Mutating a nanobody against a HEAT repeat protein

The target is a HEAT repeat domain-containing protein from Actinomycetes.

Target sequence: MPVKAAAIVGCMTARELVDRFGRANAEERFQALRLLVPGKTESPVLGPFLLATANDVAEDDLVRVEAIRAIPLLDFTDPDLAVTCREALFRLVGEDEDWDVRNAAGCAVFDLPGAQDSIEPMRAMMAAEPEELVRENVSAAISLFLRRS

Starting nanobody, numbered sequentially along the chain: QVQLQESGGGLVQAGGSLRLSCAASGRDFEDYDVGWYRQAPGKEREFVATIYYNGMTRYADSVKGRFTISRDNAKNTVYLQMNSLKPEDTAVYYCAADLTYYRGGGLVREPDEYWGQGTQVTVSS

The two are predicted to dock like this:
Amino acid sequence: MPVKAAAIVGCMTARELVDRFGRANAEERFQALRLLVPGKTESPVLGPFLLATANDVAEDDLVRVEAIRAIPLLDFTDPDLAVTCREALFRLVGEDEDWDVRNAAGCAVFDLPGAQDSIEPMRAMMAAEPEELVRENVSAAISLFLRRS
Amino acid sequence: QVQLQESGGGLVQAGGSLRLSCAASGRDFEDYDVGWYRQAPGKEREFVATIYYNGMTRYADSVKGRFTISRDNAKNTVYLQMNSLKPEDTAVYYCAADLTYYRGGGLVREPDEYWGQGTQVTVSS
Repeated sequence: MPVKAAAIVGCMTARELVDRFGRANAEERFQALRLLVPGKTESPVLGPFLLATANDVAEDDLVRVEAIRAIPLLDFTDPDLAVTCREALFRLVGEDEDWDVRNAAGCAVFDLPGAQDSIEPMRAMMAAEPEELVRENVSAAISLFLRRS
Repeated sequence: QVQLQESGGGLVQAGGSLRLSCAASGRDFEDYDVGWYRQAPGKEREFVATIYYNGMTRYADSVKGRFTISRDNAKNTVYLQMNSLKPEDTAVYYCAADLTYYRGGGLVREPDEYWGQGTQVTVSS
């Protein structure tokens, strides 16, 4: 019998997730973020939390990547949140030492509002990106955005 | 919803190769993130690799350089090519899928995830 992912996520509110996160082991934190489905009103709690997790260089890279992947799931009715997230993701692409983080951040930008304006800046950044897989994945993310926009 | 069926497991000597398949039935397979997980006896399930709806791939450190995940959306199938197998790769391998898509200009993730029944991989020394 396959074991369902041991989700601390399930019916857990954003507040409960944030409160329990520090006590979870890395696999539990990874699964919680991988399975996260933000509620429409949870972005004021989840936004700062996901950004803090994405920026935490001491955190497990799988967990950081899933935090980054969850950022586009937030509600961006507040345009200040969208700007903050976009800027944080660009900073990760340009500055993070972990190529897995740069990869996830570069791709996630194109799931945010206003992604059209990110194309040329991201292409410029990719010209200096040393990791081929990152360049390929980000190029694919741009192509997908263009096909659906 | 999607139903998943793994295949390709078996017994192999250390240093050998296997290719696992995760065949999916259902609509919109290209919108699913599909990952492989493994569980050895007495251990917790651990992440192996994921291929996302946008083509991005990720690997656990223990398998980088040896395993390659890929997808063929025309065949509704995700593959895990496992090279340079070691006895510590022995486990039941599961594929899992969850749905992420665009609607109304935003990214949406569905709360349900789907799992296959697992396929045994045994690497003898």

All structures and binding outcomes here are computed predictions, and none has been measured.

What does Leu107Tyr do to the starting design, the first incumbent? Leu107, in the binder's CDR3 loop, rests against target Pro72, Leu73 and Asp111.

Prediction: The mutant is far less likely to bind, by the model, and the starting design stays. The model cannot place it on the target with confidence, so there are no new contacts to interpret. The larger, more rigid ring may fit poorly where leucine sat.

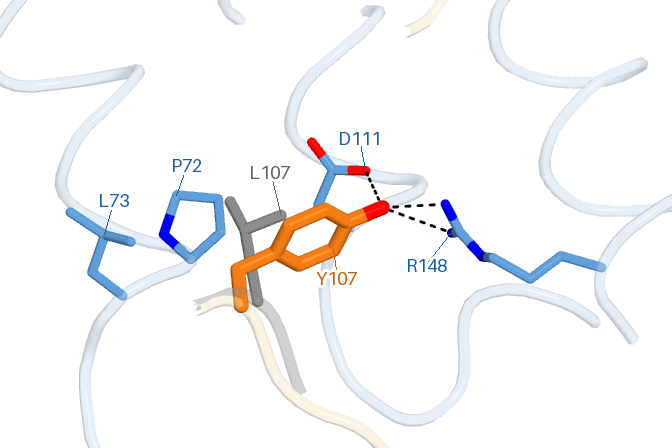
Leu107Tyr, with the old side chain in gray, the new one in orange, and target Pro72, Leu73, Asp111 and Arg148 in blue. Here and below, any dashes link polar atoms that lie close in one sampled model; a bond that most other predictions lack is treated as absent in the text.

How does Arg109Ser compare? Arg109 in CDR3 hydrogen-bonds to the backbone of target Leu33, Arg34 and Leu36 and lies against Val37 and Leu73, close to the like charge of target Arg69.

Prediction: Binding becomes much less likely in the model, and the incumbent is kept. No reliable arrangement of the complex emerges. Serine is short and uncharged, and probably cannot reach the backbone oxygens that arginine engages.

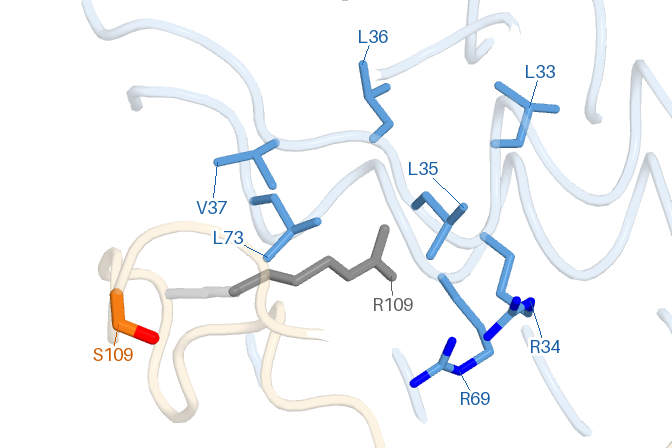
Arg109Ser, laid onto the earlier design's pose, with target Leu33 through Val37, Arg69 and Leu73.

What follows from Asp98Gln? Asp98 in CDR3 only grazes target Arg34.

Prediction: This mutant is predicted to bind more tightly and becomes the incumbent. Gln98 brushes target Arg34 and Leu35, while binder Arg58 gains contact with target Leu62. Such light contacts do not explain the gain, though removing a charge might change how the loop settles.

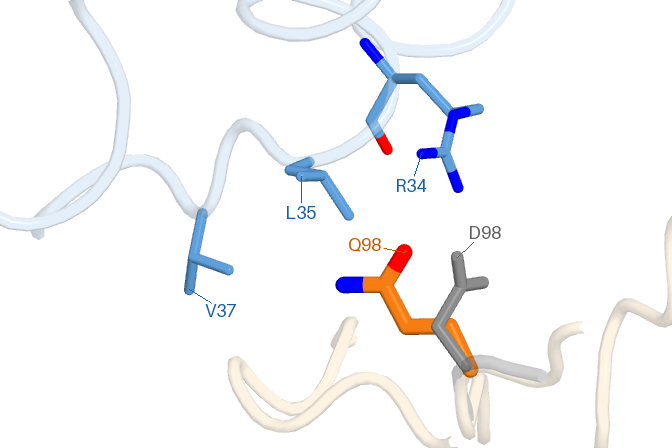
Asp98Gln beside target Arg34, Leu35 and Val37.

What happens with Gly55Leu? Gly55, in the binder's CDR2 loop, makes only glancing contact with target Asn137.

Prediction: Expected binding is about the same, so glycine stays. Leu55 finds no lasting partner, and binder Met56 loses contact with target Arg69. The added side chain seems to sit too far out to bury much surface.

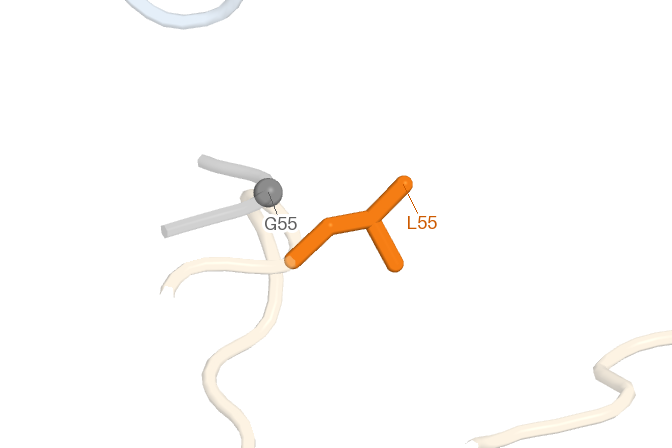
Gly55Leu, with no target residue near enough to be drawn.

How does Tyr102Trp fare? Tyr102 in CDR3 lies against target Asp111 and Arg148 and hydrogen-bonds to both.

Prediction: The model finds binding about as likely as before, and the mutation is not kept. Trp102 contacts the same residues without the hydrogen bonds, and binder Arg58 loses contact with target Leu62. This suggests that tyrosine's hydrogen bonds bring little net benefit.

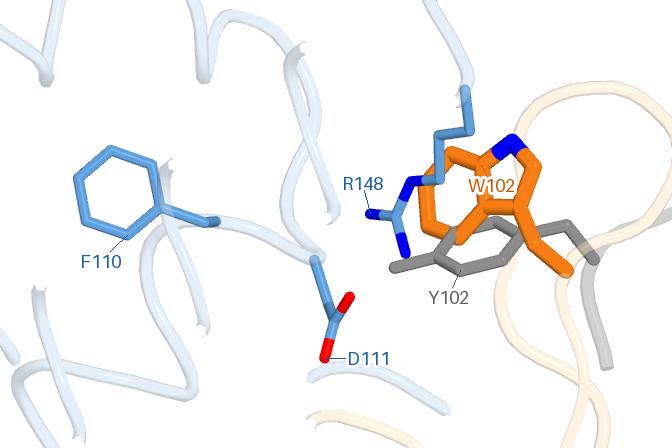
Tyr102Trp with target Phe110, Asp111 and Arg148.

What about Tyr102Arg, which puts a positive charge in place of the ring touching target Asp111 and Arg148?

Prediction: Modelled binding hardly changes, leaving the incumbent in place. Arg102 forms a salt bridge with target Asp111, binder Asp31 pairs with target Arg148, and binder Trp115 meets target Val3. The new charge pairs may only make up for the ring's lost contacts, since charged groups must shed water to pair.

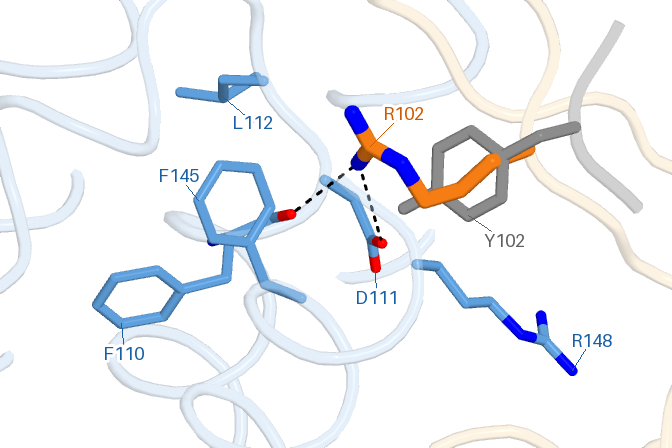
Tyr102Arg among target Phe110, Asp111, Leu112, Phe145 and Arg148.

And Tyr102Lys, which replaces that ring beside target Asp111 and Arg148 with a flexible chain ending in an amine?

Prediction: It is expected to bind about as well as the incumbent, which stays. Lys102 makes a salt bridge with target Asp111 and a hydrogen bond to the backbone of target Phe110, and binder Asp31 pairs with target Arg148. Binder Tyr52, Met56 and Arg58 lose their respective links to target Glu66, Arg69 and Leu62, so gains and losses may cancel.

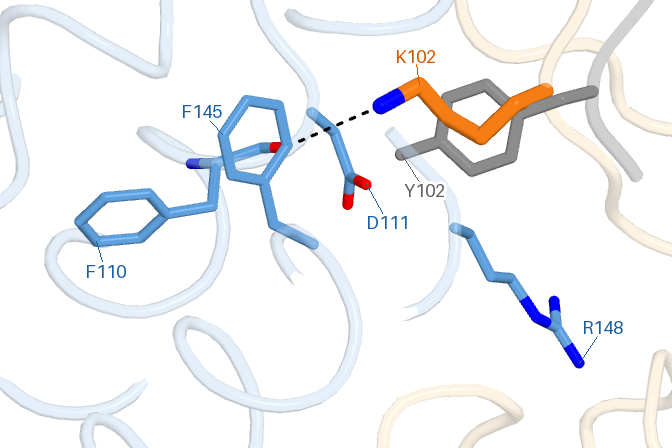
Tyr102Lys near target Phe110, Asp111, Phe145 and Arg148.

What is the effect of Glu110Asp? Glu110 in CDR3 just brushes target Val37.

Prediction: Computed binding is essentially unchanged, and glutamate is retained. Asp110 has the same charge on a shorter side chain and makes no steady contact with the target. The original touch probably contributes little.

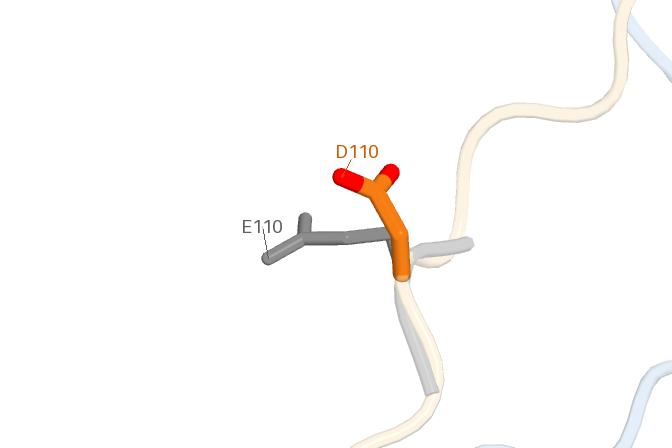
Glu110Asp, with no target residue within drawing distance.

What does Leu107Tyr do now that the binder carries Gln98? Leu107 still sits against target Pro72, Leu73 and Asp111.

Prediction: The mutant is predicted to bind more weakly and is set aside. Tyr107 touches target Leu73 and Asp111 but not Pro72. Binder Tyr102 loses its hydrogen bond and packing with target Asp111, and binder Met56 loses target Arg69. The ring may disturb its neighbours, which would fit its poor showing in both backgrounds.

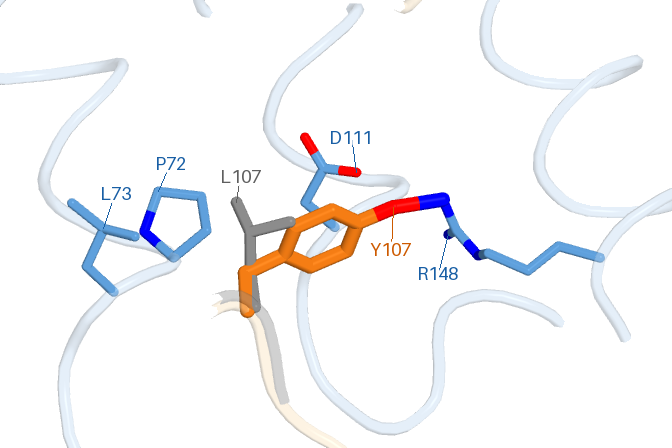
Leu107Tyr with target Pro72, Leu73, Asp111 and Arg148.

What comes of Tyr102Phe? It removes only the hydroxyl from the binder tyrosine that touches and hydrogen-bonds to target Asp111 and Arg148.

Prediction: Tighter binding is predicted, and this mutant takes over as incumbent. Phe102 lies against both residues without hydrogen bonds, while binder Met56 loses contact with target Arg69. A compact ring may keep the packing without the cost of stripping water from a polar group, though the contacts alone do not establish this.

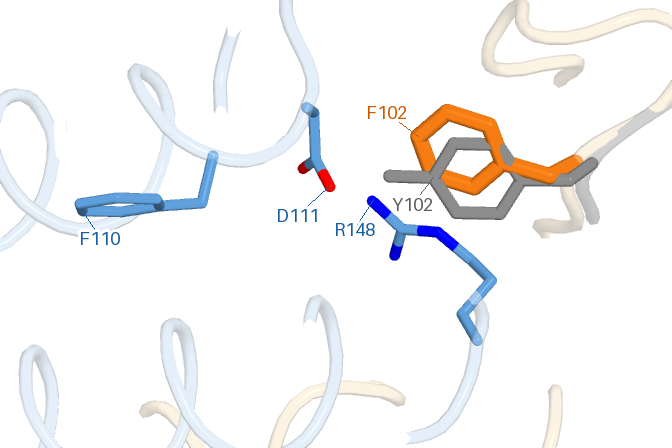
Tyr102Phe beside target Phe110, Asp111 and Arg148.

How does the binder respond to Arg58Leu? Arg58 in CDR2 touches target Val65 and forms a salt bridge with target Glu66.

Prediction: It is predicted to bind far more tightly, and the mutation is carried forward. Leu58 nestles against target Leu62, Val65 and Asp100. Binder Thr57 gains a hydrogen bond to target Asn137, while binder Met56 loses contact with target Asn103 and Asn137. A nonpolar side chain probably suits the leucine and valine on this target helix well enough to outweigh the lost salt bridge.

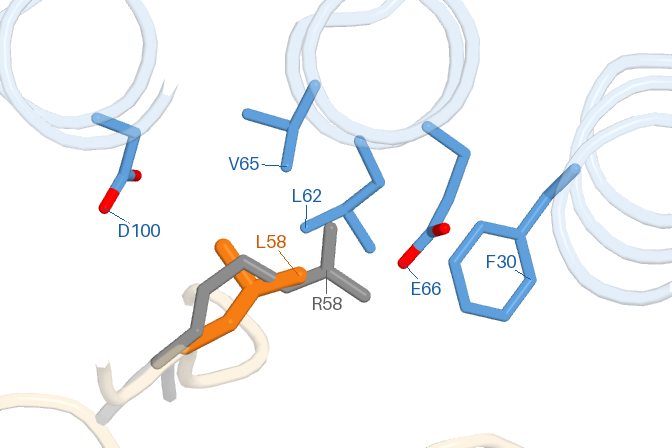
Arg58Leu among target Phe30, Leu62, Val65, Glu66 and Asp100.

Where does Phe102Arg stand against this new incumbent? Binder Phe102 rests on target Asp111 and Arg148.

Prediction: The two are about equally likely to bind, by the model, so phenylalanine stays. Arg102 forms a salt bridge with target Asp111 and hydrogen-bonds to its backbone, and binder Glu30 and Asp31 pair with target Arg148. Charge pairing appears able to stand in for ring packing in this background.

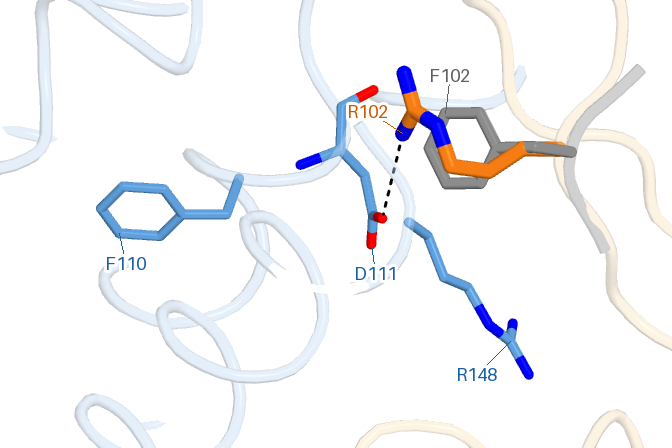
Phe102Arg with target Phe110, Asp111 and Arg148.

What does Gly55Tyr bring? It puts a large ring where the binder's glycine only skims target Asn137.

Prediction: There is no clear change in modelled binding, and the incumbent holds. Tyr55 makes faint contact with target Asn137, Ala140 and Arg147. The edge of the interface seems to have room for the ring but no snug site for it.

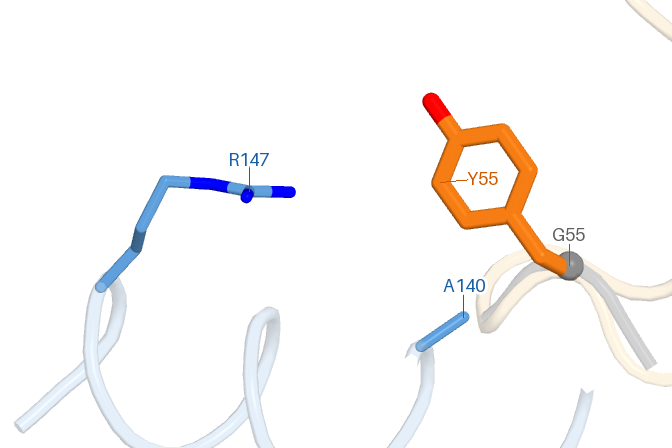
Gly55Tyr near target Ala140 and Arg147.

What is the result of Arg109Lys? Binder Arg109 bonds to the backbone of target Leu33, Arg34 and Leu36 and touches Val37 and Leu73.

Prediction: Binding is expected to be much the same, and arginine is kept. Lys109 retains only the hydrogen bond to the backbone of target Arg34 and the contact with target Leu73. Set beside serine, this suggests that a long, positively charged side chain matters more than arginine's full hydrogen-bond network.

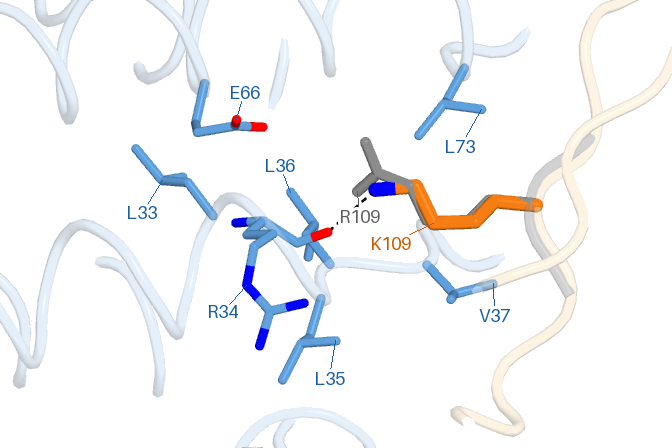
Arg109Lys with target Leu33 through Val37, Glu66 and Leu73.

How does Gly55Leu fare with Leu58 and Phe102 in the binder? Gly55 still lightly touches target Asn137.

Prediction: Predicted binding again stays level, and the mutation is not adopted. This time Leu55 reaches target Ala140, and binder Lys64 gains a salt bridge with target Asp61. These additions seem too peripheral to matter.

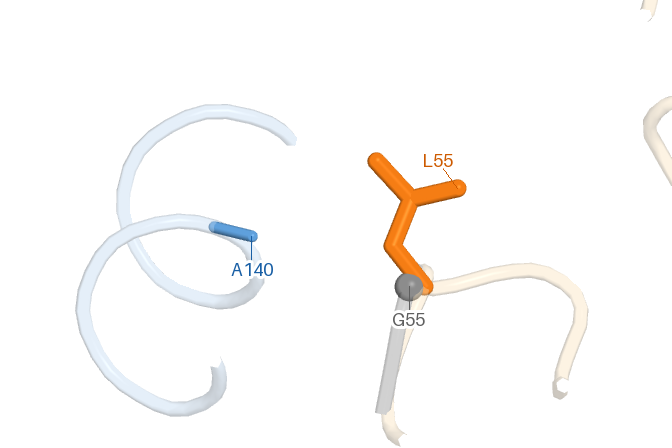
Gly55Leu beside target Ala140.

What happens with Asp33Trp? Asp33, in the binder's CDR1 loop, forms a salt bridge with target Arg69.

Prediction: The mutant is predicted to bind far more weakly, so the incumbent remains. Trp33 lies against target Arg69 but cannot balance its charge. Binder Thr57 loses its hydrogen bonds to target Asn103 and Asn137, and binder Lys64 loses contact with target Trp99. Both the missing charge and the added bulk could be responsible, and this mutant does not separate them.

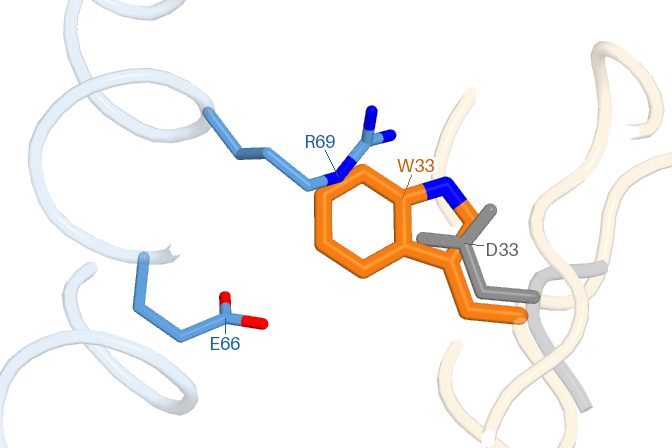
Asp33Trp with target Glu66 and Arg69.

What does Arg109Tyr do? It puts a neutral ring in place of the binder arginine that bonds to the backbone of target Leu33, Arg34 and Leu36 and contacts Val37 and Leu73.

Prediction: By the model, this mutant is much less likely to bind, and it is dropped. Tyr109 keeps the backbone bond to target Arg34 and the contacts with Val37 and Leu73. Binder Arg45 and Trp115 now touch target Val3, and binder Pro111 meets target Val37, but binder Asp33 and Leu58 lose target Arg69 and Asp100, respectively. Since lysine is tolerated with sparser contacts, the likely trouble is the lost charge or a rigid ring that shifts the binder.

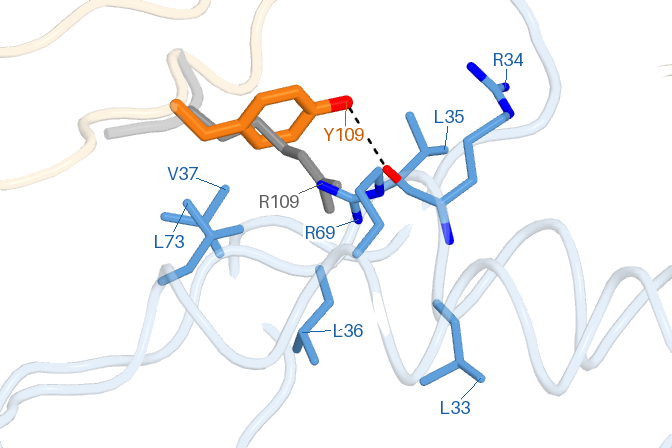
Arg109Tyr with target Leu33 through Val37, Arg69 and Leu73.

How does Pro111Tyr compare? Pro111 in CDR3 has only a light contact with target Val37.

Prediction: Computed binding is about equal to the incumbent's, and proline stays. Tyr111 settles against target Cys11 and Val37. The added surface may be worth little, or may be offset by losing proline's stiffening of the loop.

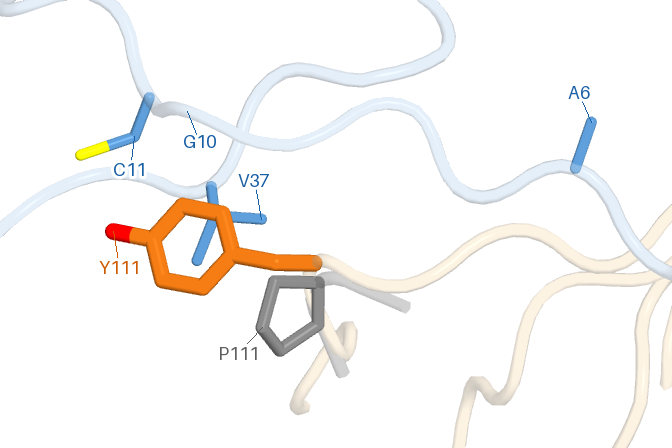
Pro111Tyr near target Ala6, Gly10, Cys11 and Val37.

The best design overall carries Arg58Leu + Asp98Gln + Tyr102Phe. It is predicted to bind far more tightly than the start, and its interface is modelled with confidence.

Final sequence: QVQLQESGGGLVQAGGSLRLSCAASGRDFEDYDVGWYRQAPGKEREFVATIYYNGMTLYADSVKGRFTISRDNAKNTVYLQMNSLKPEDTAVYYCAAQLTYFRGGGLVREPDEYWGQGTQVTVSS

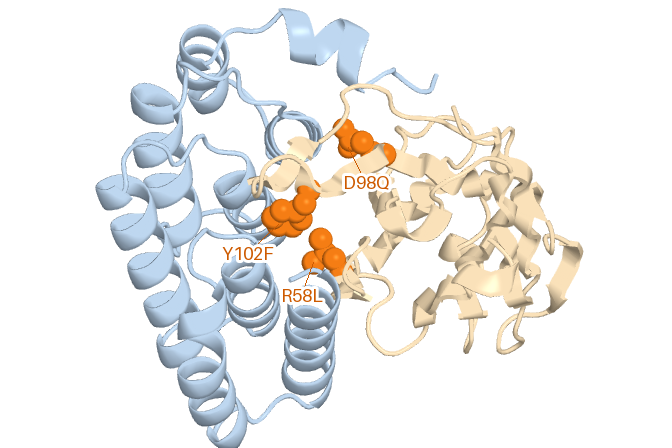
The whole final complex, with the target in pale blue, the binder in pale orange and the side chains that differ from the start as orange spheres.

What does this target want from a binder?

The predictions favor leucine at binder position 58, against target Leu62 and Val65, and leucine at 107, against target Pro72 and Leu73. They favor aspartate at 33 to pair with target Arg69, and a long positive side chain at 109, arginine or lysine, to reach the target backbone around Arg34. Glutamine is preferred to aspartate at 98, for reasons the contacts leave unclear. Position 102, beside target Asp111 and Arg148, accepts aromatic or positive residues, with phenylalanine ahead of tyrosine and arginine matching it once Leu58 is present.

They argue against tyrosine at binder position 107, serine or tyrosine at 109, tryptophan at 33 and arginine at 58. The mutations tried at 55, 110 and 111 leave predicted binding about the same, even when they add contacts.